An arginine sits just after the N-terminal methionine of the bacterial ferric uptake regulation protein, an iron-sensing regulator of transcription. It lay at the heart of the site modelled for the nanobody followed here. All structures were computed, and whether a mutation strengthened, weakened or preserved binding was likewise calculated rather than measured.

Target sequence: MRHDAVIALLTRHGIQPSAQRVAVADYVLFTDEHPSADRVFAKVRKVLPVLSRATVYNTLNLLVRKGLLRELVLAEGKVVFDPKLERHHHFVDEATGRIFDVPWEALEVRKVTDLEDFEVAEYQVVLRGRRAQRRK

Starting nanobody: QVQLQESGGGLVQAGGSLRLSCAASGSTFRISYMGWYRQAPGKLRELVAAIIRNGLTYYADSVKGRFTISRDNAKNTVYLQMNSLKAEDTAVYYCNAEYRRSGTDYDYWGQGTQVTVSS

Residues are numbered sequentially along each chain, not by an antibody scheme. In the starting model that arginine, target R2, formed salt bridges with E98 and D105 of the nanobody's CDR3 and a hydrogen bond with S32 of CDR1. The nanobody's Y37 and N96 hydrogen-bonded to the backbone of target M1, and its Y33 lay against target M1, R2, A5 and F30. CDR2 covered target A8, L9, F30 and P83. Each step mutated the baseline, meaning the best design so far, and was compared with it.

The first step, Y58H, gave a variant predicted to bind less tightly than the baseline. Y58 of CDR2 had rested on A8, in the target's N-terminal helix. With histidine there, the complex could not be modelled reliably, so the new contacts were unknown. A smaller, more polar ring plausibly made a poorer cover for the alanine's methyl group. The mutation was dropped.

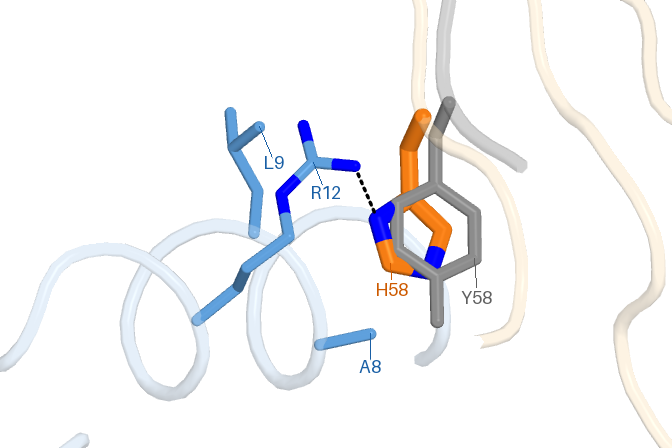
Y58H near target A8, L9 and R12, with the old side chain in gray, the new one in orange and the target's residues in blue. Throughout, dashed lines are the polar contacts of just the one model drawn; the text counts only contacts that most of the models share.

The R53A variant was expected to bind about as well as the baseline. R53, also in CDR2, had leaned on target F30 and P83, and alanine kept no lasting contact. However, the neighboring N54 now lay against target P83 and hydrogen-bonded to its backbone, which may have offset the loss. R53 was retained.

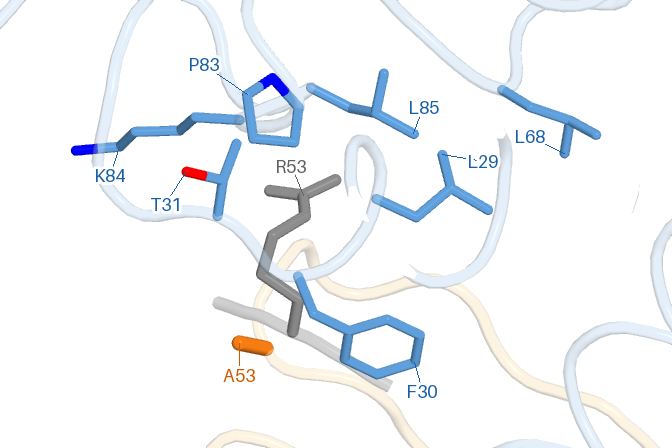
R53A near target F30, T31, L68 and P83.

Given Y33T+R53N, the variant was expected to fall far short of the baseline. Y33 of CDR1 had spanned target M1, R2, A5 and F30, while R53 had touched F30 and P83. No trustworthy complex emerged. The tolerance of alanine at 53 cast suspicion on the loss of the broad tyrosine ring, but neither mutation was tested alone, and both were discarded.

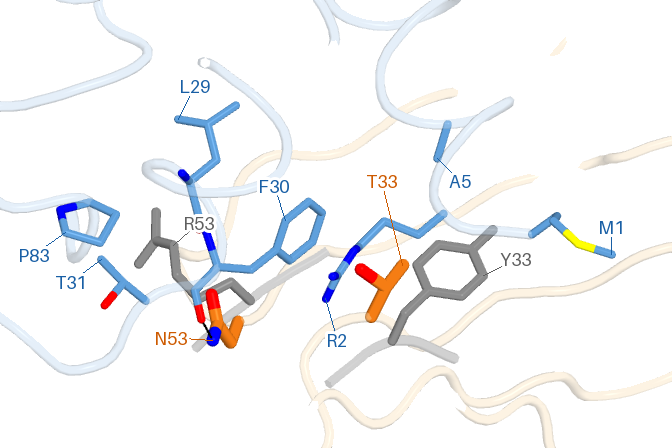
Y33T+R53N near target M1, R2, A5, F30 and P83.

For Y58F+Y59F, the prediction was a loss of affinity. Both CDR2 residues kept their rings and gave up their hydroxyls. Y58 had covered target A8, and the backbone of Y59 had hydrogen-bonded to target R12. The variant's placement was uncertain, and this step could not separate the two mutations. Neither was kept.

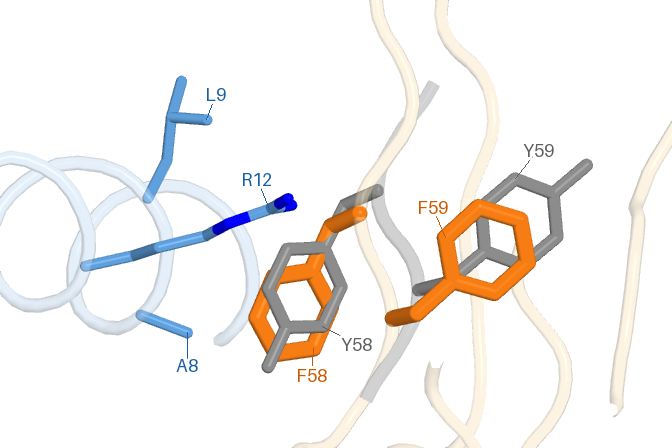
Y58F+Y59F near target A8, L9 and R12.

Y58D was flagged for a large predicted loss of affinity. It replaced the ring lying on target A8 with a short, charged side chain, and the model no longer settled on a binding position. Target R12 nearby might have seemed a partner for an acid, but a carboxylate is costly to shield from water and probably suited the nonpolar patch badly. The tyrosine stayed.

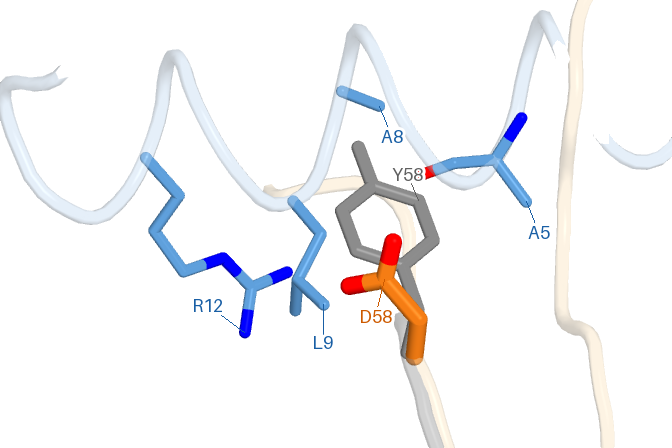
Y58D near target A5, A8, L9 and R12, with the variant laid onto the earlier design's pose.

Y58M+D105Y weakened predicted binding. It exchanged the ring over target A8 for a flexible nonpolar chain and removed the acid in CDR3 that had paired with target R2. The resulting model was too doubtful to supply contacts. Either mutation could have been responsible, and the baseline was unchanged.

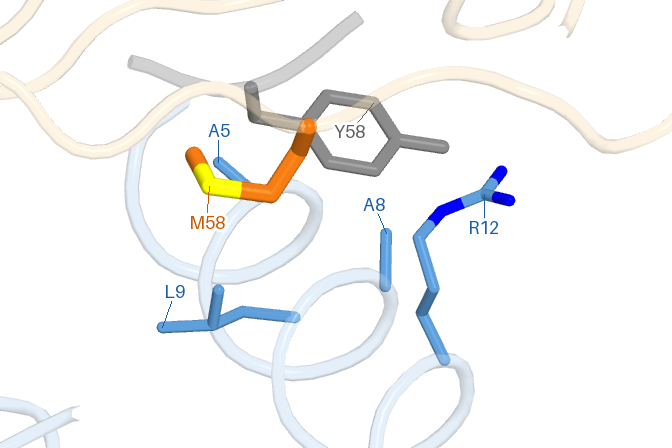
Y58M near target A5, A8, L9 and R12.

Taken alone, Y59F was predicted to bind about as tightly as the baseline. The hydrogen bond to target R12 survived, as expected for a bond made by the nanobody's backbone and not by its hydroxyl. This pointed to Y58F as the likelier cause of the earlier double mutant's decline, although no hydrogen bond had been seen for that hydroxyl either. Y59F was not carried forward.

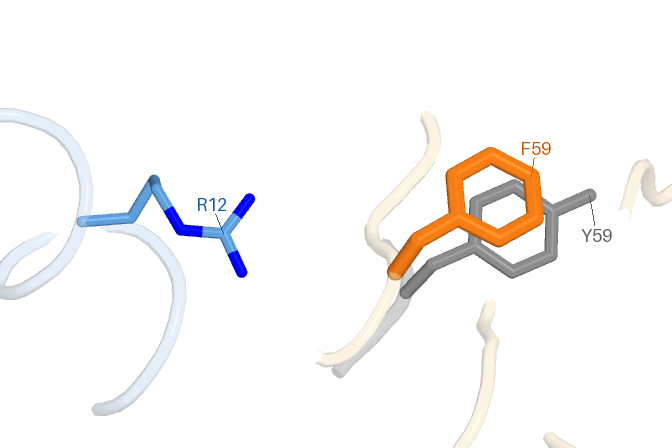
Y59F beside target R12.

The E98D variant was predicted to bind more avidly than the baseline. E98 had lain against target R2, forming a salt bridge with it and a hydrogen bond to its backbone. Aspartate, shorter by a methylene, kept only the packing in this model. Elsewhere, the nanobody's D107 came to rest on target M1, and its N54 hydrogen-bonded to the backbone of target P83. The local contacts did not explain the gain, but the shorter acid may have let the loops settle better. E98D entered the baseline.

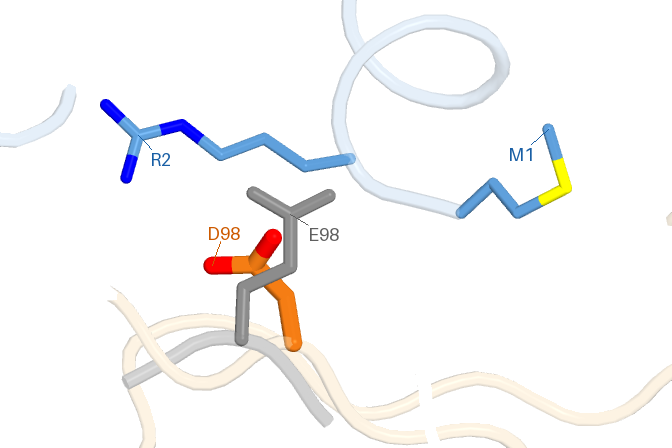
E98D beside target M1 and R2.

With R100T, the variant was expected to bind more weakly than this new baseline. R100 of CDR3 had sat close to target R2, an apparent repulsion, but had also formed a salt bridge with target D26. Threonine only grazed R2, and the nanobody's D107 lost its contact with target M1. The arginine's favorable pairing apparently outweighed the like charge beside it, so removing an obvious repulsion need not help. R100 remained.

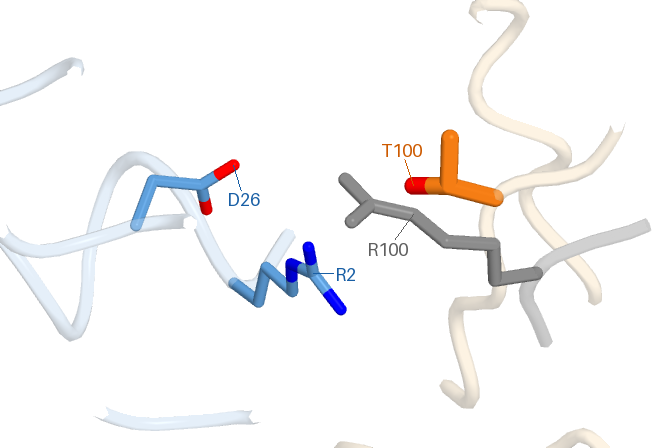
R100T near target R2 and D26.

S102G+D107E brought a predicted gain in affinity. Position 102 of CDR3 had no persistent target contact before or after. At 107, aspartate had simply rested on target M1, whereas the longer glutamate hydrogen-bonded to its backbone. The nanobody's R30 gained a salt bridge with target D32, and its L47 lay against target A5. R100 traded its bridge with target D26 for a hydrogen bond to the backbone of target F30, while the nanobody's S32 lost its packing on that phenylalanine. Extra reach at 107 or extra flexibility from glycine could have helped, and the two were carried forward together.

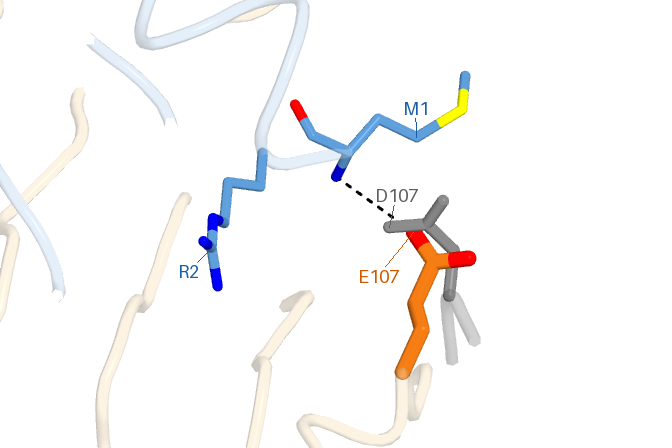
D107E beside target M1 and R2.

D105F was marked down for a computed loss of affinity. The salt bridge from D105 to target R2 gave way to a phenyl ring resting on the arginine. R100 also moved away from target R2 and lost its hydrogen bond to the backbone of target F30. An aromatic ring can stack with arginine, but here that seemed a poor substitute for an opposite charge, consistent with the earlier variant containing D105Y. The aspartate was kept.

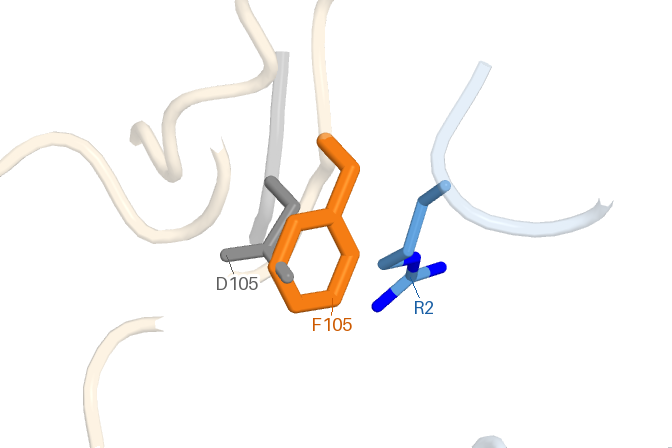
D105F beside target R2.

A50E sharply weakened binding in the prediction. A50 of CDR2 had only brushed target A5, and with glutamate no dependable complex was found. A light contact does not imply spare room: the larger, charged side chain probably crowded a nonpolar part of the helix. It was rejected.

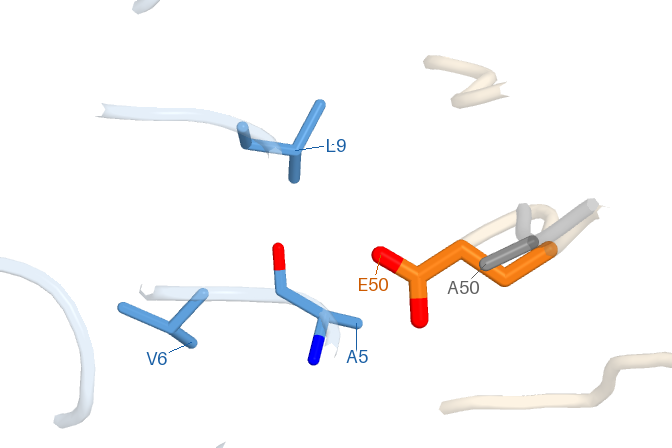
A50E near target A5, V6 and L9, with the variant laid onto the earlier design's pose.

On its own, Y58R was predicted to bind far less tightly than the baseline. By now Y58 covered both A8 and L9 of the target, and arginine left the binding position unresolved. It may have been repelled by target R12, but aspartate had also fared very badly. The simpler inference was that this patch favored a largely nonpolar ring over either charge. Y58 was preserved.

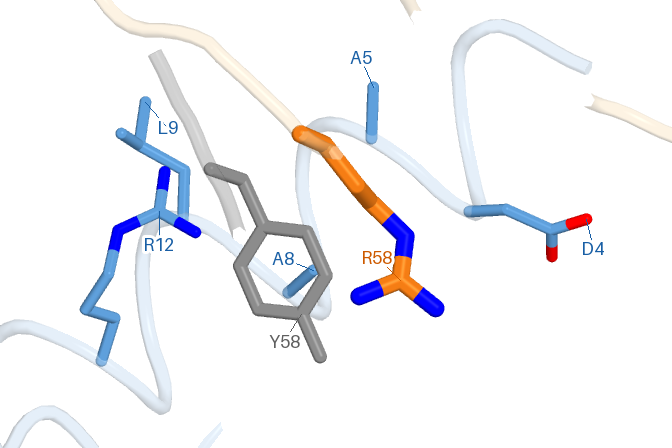
Y58R near target D4, A8, L9 and R12.

The S32N variant was predicted to bind more strongly than the baseline. In that baseline, S32 of CDR1 made only glancing contact with target R2 and F30, whereas the larger asparagine sat against F30. The nanobody's Y33, R53 and N54 gained hydrogen bonds to the backbones of target M1, F30 and L68, respectively. Its L47 lost packing on target A5, as did N54 on target P83. Filling the space beside F30 may have seated the neighboring residues better. S32N joined the baseline.

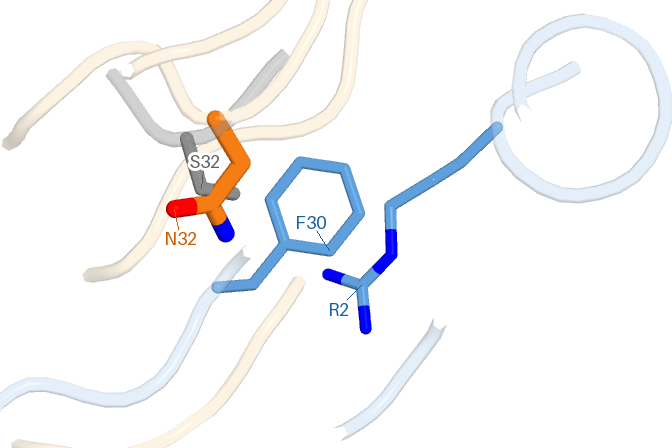
S32N beside target R2 and F30.

Given E107S, the variant was expected to bind far more weakly than the baseline. E107 only skimmed target M1 in the current model, and serine actually packed against it. The nanobody's Y33 and L47 also gained packing on target F30 and A5, respectively. However, Y33 lost its hydrogen bond to the backbone of target M1, and R53 lost both its hydrogen bond and its packing at target F30. The contacts at 107 did not explain so large a drop. The acid may have helped through attraction to the target's positively charged N-terminal end, and it was retained.

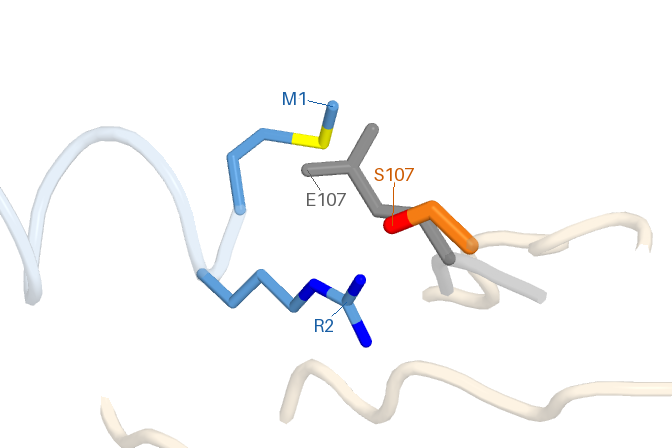
E107S beside target M1 and R2.

The best design overall carried S32N+E98D+S102G+D107E. It was predicted to bind far better than the starting nanobody, and its interface was modelled with confidence.

Final nanobody: QVQLQESGGGLVQAGGSLRLSCAASGSTFRINYMGWYRQAPGKLRELVAAIIRNGLTYYADSVKGRFTISRDNAKNTVYLQMNSLKAEDTAVYYCNADYRRGGTDYEYWGQGTQVTVSS

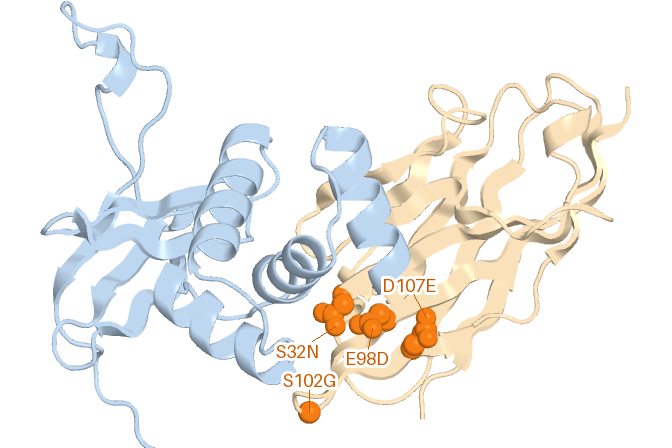
The whole final complex, with the target in pale blue, the nanobody in pale orange and the side chains that differ from the start as orange spheres.

The predictions favored a binder that met the target's N-terminal end with acids and hydrogen bonds. In the final model, the nanobody's D98 and D105 formed salt bridges with target R2, while its Y33, Y37 and N96 held the backbone of target M1. Aspartate was preferred to glutamate at 98, and glutamate to serine at 107. Along the target's first helix, the predictions favored nonpolar cover: tyrosine at 58 over A8 and L9, supported by I52 and L56, with a small alanine at 50 beside target A5.

Around target F30, asparagine was favored over serine at nanobody position 32. The nanobody's R30, R53 and R100 paired with target D32, and its N54 bonded to the backbones of target L68 and P83. Position 59 accepted phenylalanine, and 53 accepted alanine in the starting design. The predictions argued against a charge at 58, a bulky acid at 50, giving up the acid at 105 or 107, shrinking 33 and 53 together, and removing R100 merely because it lay near another positive charge.